User: The target is bacterial 8-oxo-dGTP diphosphatase.

Target sequence: MKIVTAAIIENNGKVLLTRRSRGQALGGRWEFPGGKLEEGESLQQCLEREIQEELSVKIKAGDIFDESVFHYEKGTIRLVAIHAELLQEDIQLSVHDKFDWVEKKLLGTYDFAPADIPIAKKLQESCSDE

Starting minibinder: GREERRRLMRRIMREFIGVLKRHRDEGASYREAANGMLRVLKRLGVDVDDLDDDLSYLFFDVVAAPDDDMSDYDMFIEELRELLAQ

This is the structural model for those sequences.
């Protein structure tokens, strides 16, 4: 089983999106930043580590927002979207080429990597109840 | 070593292109294509967790791709070609 975390970082009613660099797979596509769970980590530790590595900021990981489970012949991949509070404001990108703070209702205007589409749709739906 | 690993990753990339092309031409789901990619890895004795990061991300994106947009097959194939060009 493979677990991948994705950070739902909210600030002032907006959520943080990052864009993959042109020199990487699916360059130009937007995603919620995160990465693979490593041996011996909790989901929260993984998320906090990945955000520090990719954005150079500290976060406080919170509750799970959503989980996508993808079944294939040999096993399962789980994408776990986790709420996070930004503890530092000075984002410095190391692997992404752009970031945006986006109102949840506008997420549908972004060209997401395929794995992140269900997360974005759920976030938009949660906004319509506000 | 490094050179042996590089040759292995490039062989995997070429094999993945073949799988994606065949599944695209058959109109197969992305999960069926991902299963084909895993069969390549099994034949080569490679765990999906041991792939280089860019290749691992691409595999995950194939697994997760919505089946209502078959144009993503061509995007995945082109991304693999770009990785091979490096």
């Amino acid at each position: 089983m493979k677990i991948v975390t994705a950070a739902i970082i909210e600030n002032n009613g907006k959520v943080l999106l990052t864009r993959r660099s042109r020199g990487q797979a699916l360059g130009g596509r937007w995603e919620f930043p995160g990465g693979k769970l490593e041996e011996g980590e909790s989901l929260q530790q993984c998320l906090e580590r990945e955000i520090q590595e990719e954005l150079s900021v500290k976060i406080k990981a919170g509750d799970i927002f959503d989980e996508s489970v993808f079944h294939y012949e040999k096993g399962t991949i789980r994408l776990v979207a986790i709420h996070a509070e930004l503890l530092q404001e000075d984002i410095q990108l190391s692997v992404h080429d752009k970031f945006d703070w986006v109102e949840k209702k506008l997420l549908g205007t972004y060209d997401f990597a395929p794995a992140d589409i269900p997360i974005a749709k759920k976030l938009q739906e949660s906004c319509s109840d506000e | 070593g490094r050179e042996e690993r590089r040759r292995l990753m490039r062989r995997i990339m070429r094999e993945f292109i073949g799988v994606l092309k065949r599944h695209r031409d058959e109109g197969a789901s992305y999960r069926e294509a991902a299963n084909g990619m895993l069969r390549v890895l099994k034949r080569l004795g490679v765990d999906v967790d041991d792939l280089d990061d860019d290749l691992s991300y691409l595999f995950f994106d194939v697994v997760a791709a919505p089946d209502d947009d078959m144009s993503d097959y061509d995007m995945f194939i082109e991304e693999l070609r770009e990785l091979l060009a490096q």

Reply: All structures and binding outcomes here are computed predictions, not measurements.

User: Is the binder improved by changing aspartate 49 to leucine and aspartate 54 to isoleucine?

Reply: It appears not; predicted binding worsens. Binder Asp49, in a loop, grazes target Lys2, while Asp54 on helix 3 grazes target Gln24 and Ala25. The variant cannot be placed reliably, so contacts do not explain the loss.

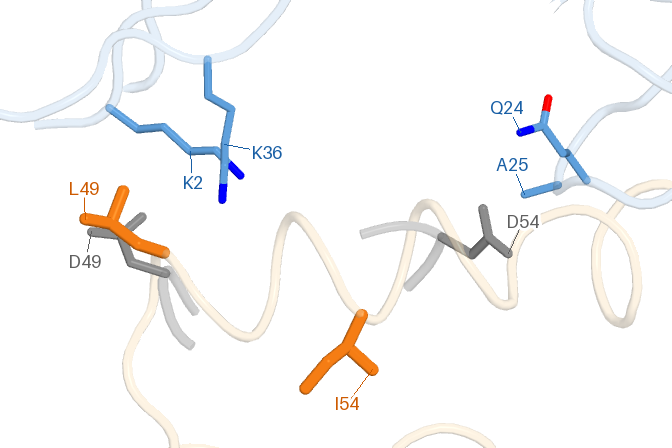
Aspartate 49 to leucine and aspartate 54 to isoleucine, overlaid on the earlier pose, with old side chains gray, new ones orange, and target Lys2, Gln24, Ala25 and Lys36 blue. Here and below, any dashes link polar atoms that lie close in one sampled model; a bond that most other predictions lack is treated as absent in the text.

User: Is aspartate 54 to tyrosine likely to hurt?

Reply: No, predicted binding stays about the same. The ring rests more fully against target Gln24 and Ala25, but binder Phe60 loses target Leu79. The starting design remains the incumbent.

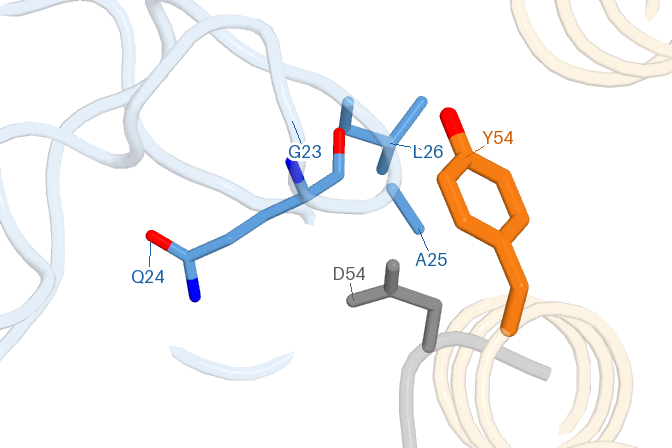
Aspartate 54 to tyrosine, beside target Gln24 and Ala25.

User: Judge phenylalanine 60 to valine: does binding drop?

Reply: No, it is predicted to climb sharply, making this the incumbent. On helix 3, Phe60 meets target Ile77, Leu79 and Ala115, whereas valine keeps only Ile77. The smaller side chain seems to let the binder reseat: its Asp53 and Asp54 form salt bridges with target Lys36 and Arg22, and its Tyr57 hydrogen-bonds to the Lys36 backbone.

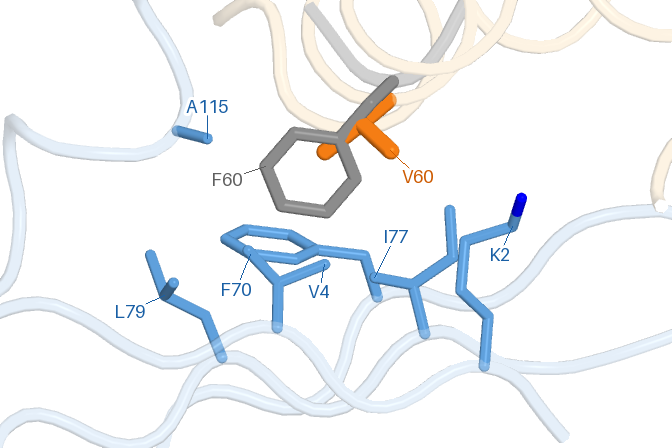
Phenylalanine 60 to valine, near target Ile77, Leu79 and Ala115.

User: Leucine 38 to valine: gain, loss, or wash?

Reply: A predicted wash, so leucine stays. Either side chain reaches target Tyr72 from helix 2, suggesting that a shorter hydrophobic group suffices.

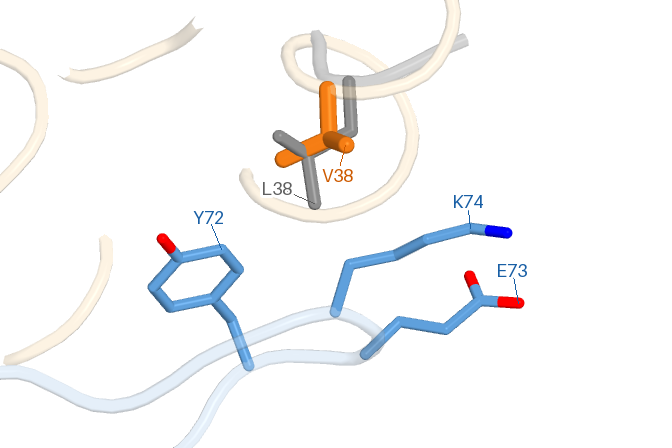
Leucine 38 to valine, beside target Tyr72.

User: Is binding lower or higher after aspartate 54 to glutamine?

Reply: Much lower, by prediction. Neutral glutamine gives up the salt bridge and only brushes target Arg22, while binder Met75 loses target Gly23 and Leu26. The charge may matter more here than in the starting pose, which lacks that bridge and tolerates tyrosine.

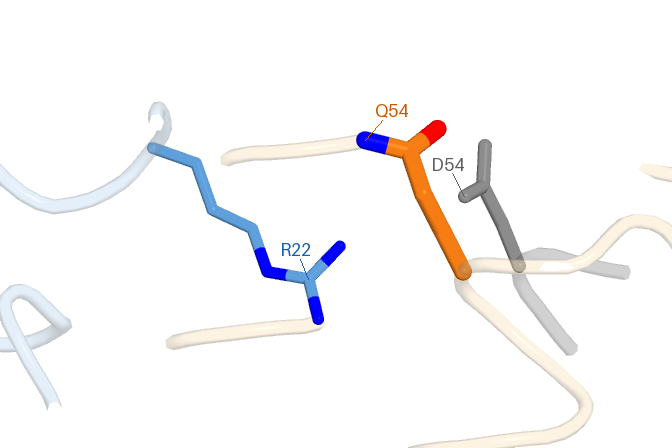
Aspartate 54 to glutamine, beside target Arg22.

User: Does arginine 39 to leucine improve the binder?

Reply: It appears not; modelled binding hardly changes, and the incumbent stands. Arg39 on helix 2 only skims target Glu73, and leucine finds no lasting partner, so little seems to be at stake.

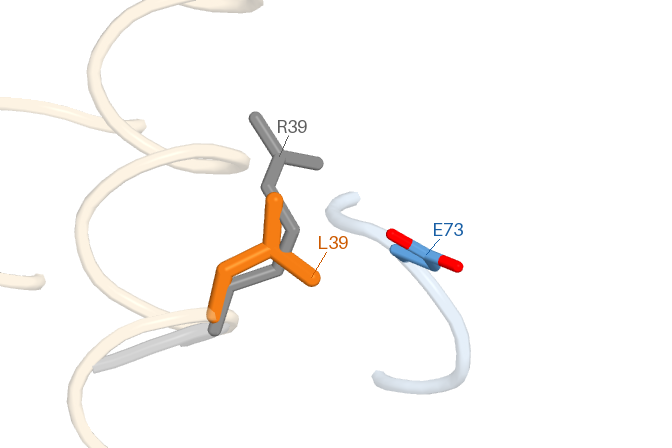
Arginine 39 to leucine, near target Glu73.

User: Would phenylalanine 59 to isoleucine hurt the interaction?

Reply: Yes, it is expected to. The helix 3 ring lies against target Tyr72 and Ile77, while isoleucine scarcely reaches Ile77. The binder shifts, and its Asn35 loses a hydrogen bond to the target Glu73 backbone. The ring's reach probably helps hold the pose.

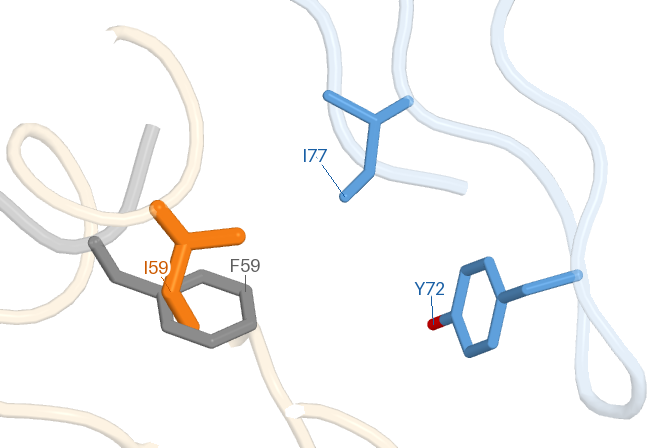
Phenylalanine 59 to isoleucine, beside target Tyr72 and Ile77.

User: Judge phenylalanine 76 to tyrosine: does binding drop?

Reply: Yes, predicted binding drops steeply. Phe76 on helix 4 sits against target Pro114, a contact tyrosine nearly loses. The added hydroxyl may fit poorly against this nonpolar surface.

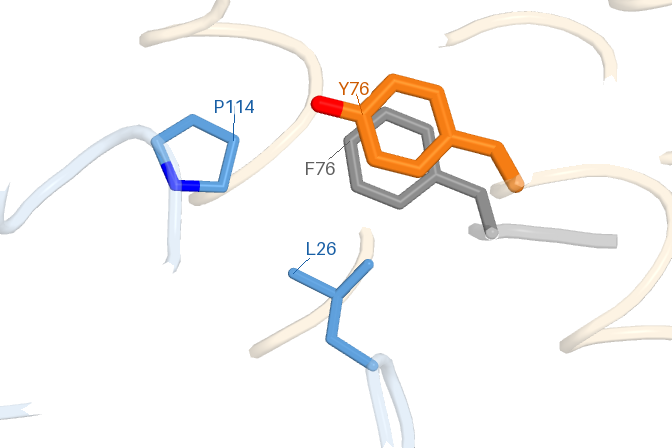
Phenylalanine 76 to tyrosine, near target Leu26 and Pro114.

User: Phenylalanine 59 to tryptophan with valine 60 to tyrosine: gain, loss, or wash?

Reply: A large predicted loss. Tryptophan keeps target Tyr72 and Ile77, and tyrosine adds target Lys2, Val4 and Lys36. However, the pose moves, and binder Asp53 and Asp54 lose their salt bridges. Extra bulk plausibly displaces helix 3, though neither change can be blamed alone.

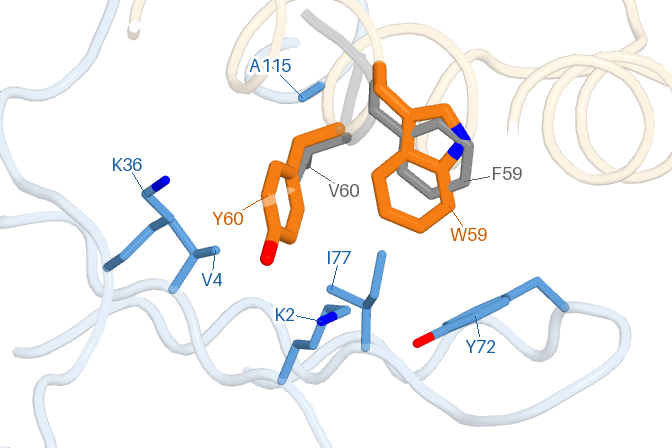
Phenylalanine 59 to tryptophan and valine 60 to tyrosine, near target Lys2, Val4, Tyr72 and Ile77.

User: Is binding lower or higher after arginine 31 to tyrosine and methionine 75 to aspartate?

Reply: Far lower, as modelled. On helix 2, position 31 trades a glancing contact with target His71 for packing against Tyr72. On helix 4, Met75 covers target Gly23, Leu26 and Arg29, while aspartate offers only a salt bridge to Arg29. Lost packing may outweigh that bridge, but the two changes are not separated.

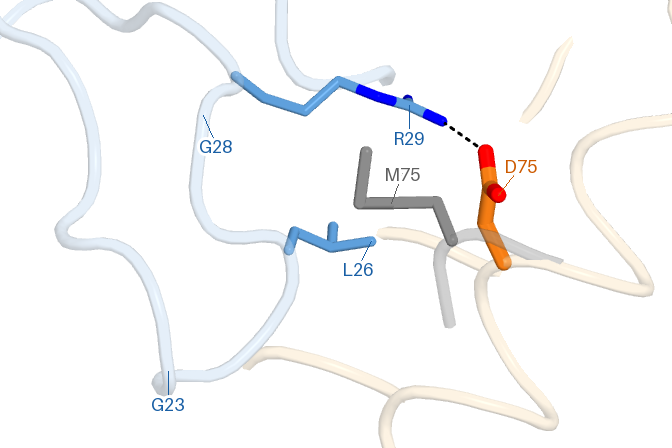
Methionine 75 to aspartate, near target Gly23, Leu26 and Arg29.

User: Is the binder improved by aspartate 53 to proline?

Reply: It appears not; predicted binding worsens greatly. The salt bridge to target Lys36 disappears, as does binder Tyr57's hold on that residue. Proline makes no stable contact and may also disturb helix 3.

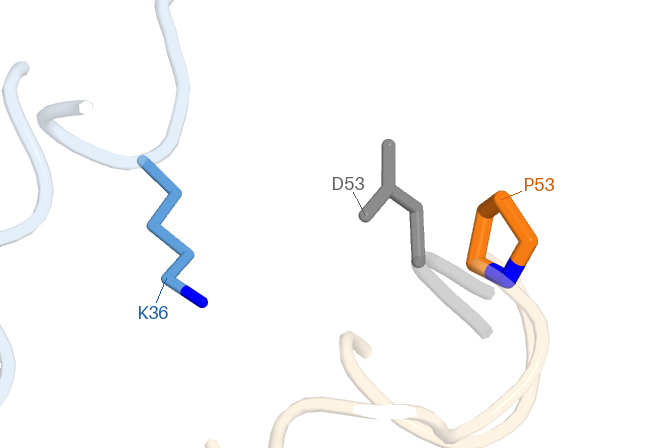
Aspartate 53 to proline, near target Lys36.

User: Are phenylalanine 59 to glutamine and valine 60 to asparagine likely to hurt together?

Reply: Yes, severely, according to the prediction. The original pair covers target Ile77, with Phe59 also meeting target Tyr72. Polar amides probably suit that hydrophobic patch poorly, though there is no dependable pose to inspect.

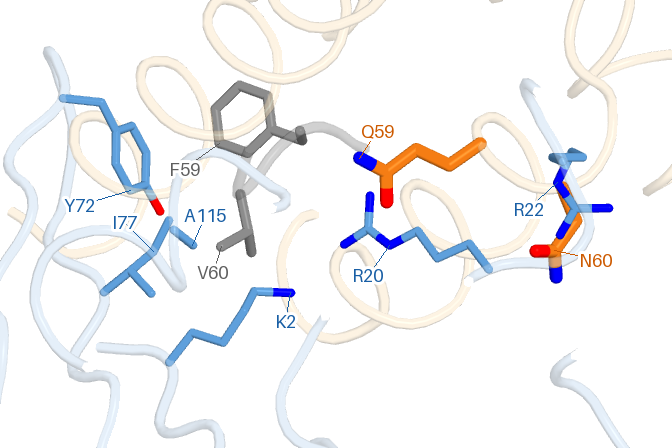
Phenylalanine 59 to glutamine and valine 60 to asparagine, overlaid on the earlier pose near target Tyr72 and Ile77.

User: Judge asparagine 35 to aspartate with glutamate 79 to serine: does binding drop?

Reply: No, computed binding holds steady, and neither change is kept. On helix 2, Asp35 retains the hydrogen bond to the target Glu73 backbone but brings like charges together. On helix 4, position 79 leaves target Arg22 to nestle against Leu26 and hydrogen-bond to its backbone. Binder Asp54 swaps its salt bridge for a hydrogen bond to the target Ala25 backbone. These effects may cancel.

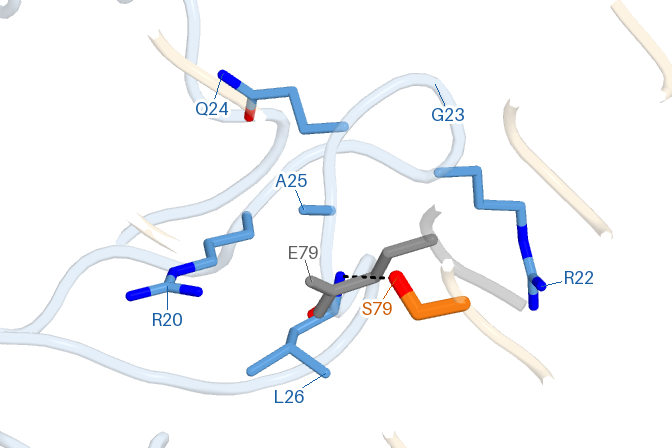
Glutamate 79 to serine, near target Arg22, Ala25 and Leu26.

User: Aspartate 61 to histidine: gain, loss, or wash?

Reply: A predicted gain, and the new incumbent. This helix 3 position gives up a salt bridge with target Arg20 but keeps its Pro114 contact and its hydrogen bond to the Ala115 backbone. As the pose shifts, the ring adds packing against target Leu26, Ala113 and Ala115, which probably more than repays the lost bridge.

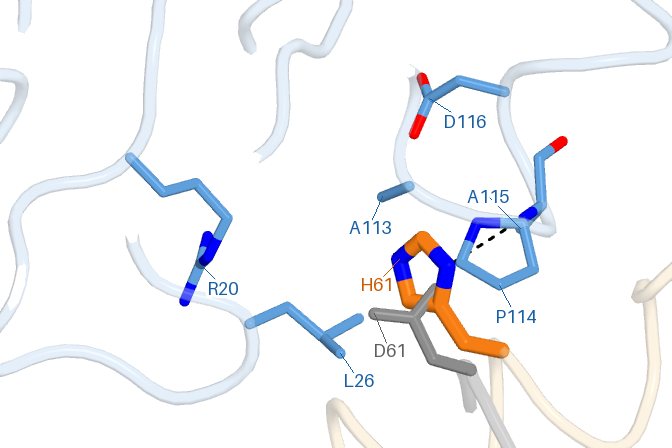
Aspartate 61 to histidine, among target Arg20, Leu26, Ala113, Pro114 and Ala115.

User: Is binding lower or higher after glutamate 79 to serine alone?

Reply: Neither; the prediction is essentially the same, so the incumbent stays. In this pose glutamate already touches target Leu26 and hydrogen-bonds to its backbone, and serine does likewise.

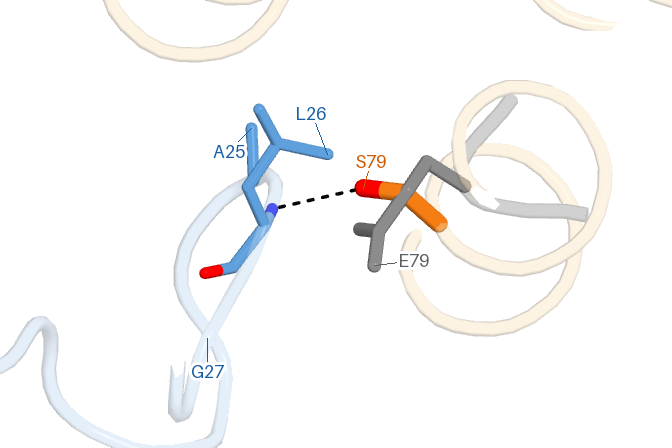
Glutamate 79 to serine, beside target Ala25 and Leu26.

User: Does histidine 61 to leucine improve the binder?

Reply: It appears not; modelled binding is much weaker. Leucine still touches target Leu26 and Ala115 but loses Ala113, Pro114 and the backbone hydrogen bond. Both aspartate and histidine make that bond, suggesting that hydrophobic contact alone is insufficient here.

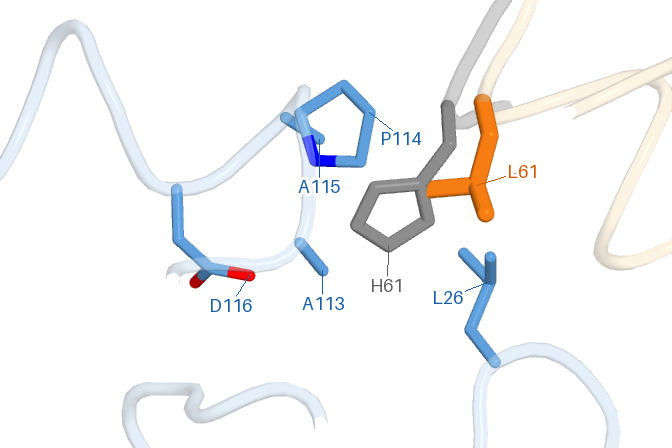
Histidine 61 to leucine, among target Leu26, Ala113, Pro114 and Ala115.

User: Is aspartate 72 to phenylalanine with glutamate 79 to serine likely to hurt?

Reply: No, it is predicted to help, and both changes enter the incumbent. On helix 4, Asp72 only grazes target Arg29 and Pro114, whereas phenylalanine settles onto the target's nonpolar Pro114 and Ile117. Serine preserves the contacts with target Leu26. Since serine alone makes little difference, the ring probably supplies the gain.

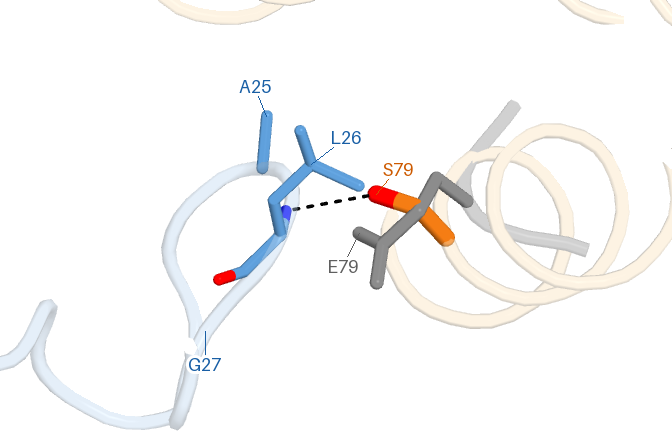
Glutamate 79 to serine, near target Ala25, Leu26 and Gly27.

User: Which design ranks best overall?

Reply: The one combining phenylalanine 60 to valine, aspartate 61 to histidine, aspartate 72 to phenylalanine and glutamate 79 to serine. It is predicted to bind far better than the start, with a confidently modelled interface.

Its sequence: GREERRRLMRRIMREFIGVLKRHRDEGASYREAANGMLRVLKRLGVDVDDLDDDLSYLFVHVVAAPDDDMSFYDMFIESLRELLAQ

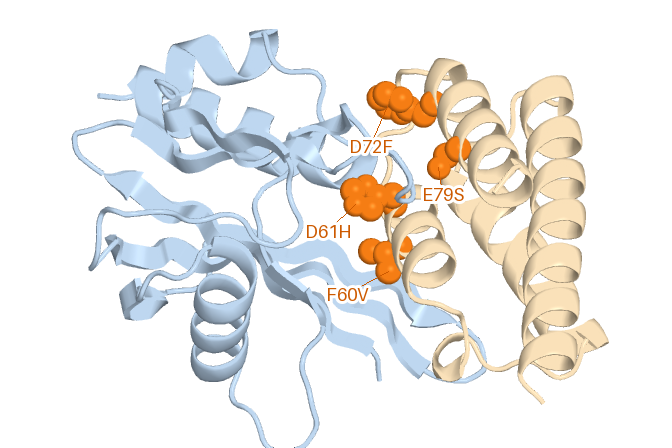
The final complex, with the target pale blue, the binder pale orange and side chains that differ from the start as orange spheres.

User: What does this target want from a binder?

Reply: The predictions favor covering two largely hydrophobic patches. Binder Leu38, Phe59 and Val63 cover the target strand residues Phe70, Tyr72 and Ile77, with phenylalanine preferred at 59 and a small valine beside it at 60. The other patch, around target Leu26, Pro114, Ala115 and Ile117, favors a histidine at binder position 61 that both packs and hydrogen-bonds, phenylalanine at 76, and probably phenylalanine at 72 and methionine at 75. Binder positions 38, 39 and 79 tolerate the changes tried.

The predictions disfavor a bulky ring at 60, isoleucine at 59, polar amides at 59 and 60 together, leucine at 61 and a hydroxyl on the ring at 76. They also favor aspartates over proline at 53 and glutamine at 54, at least in the pose where those acids pair with target Lys36 and Arg22.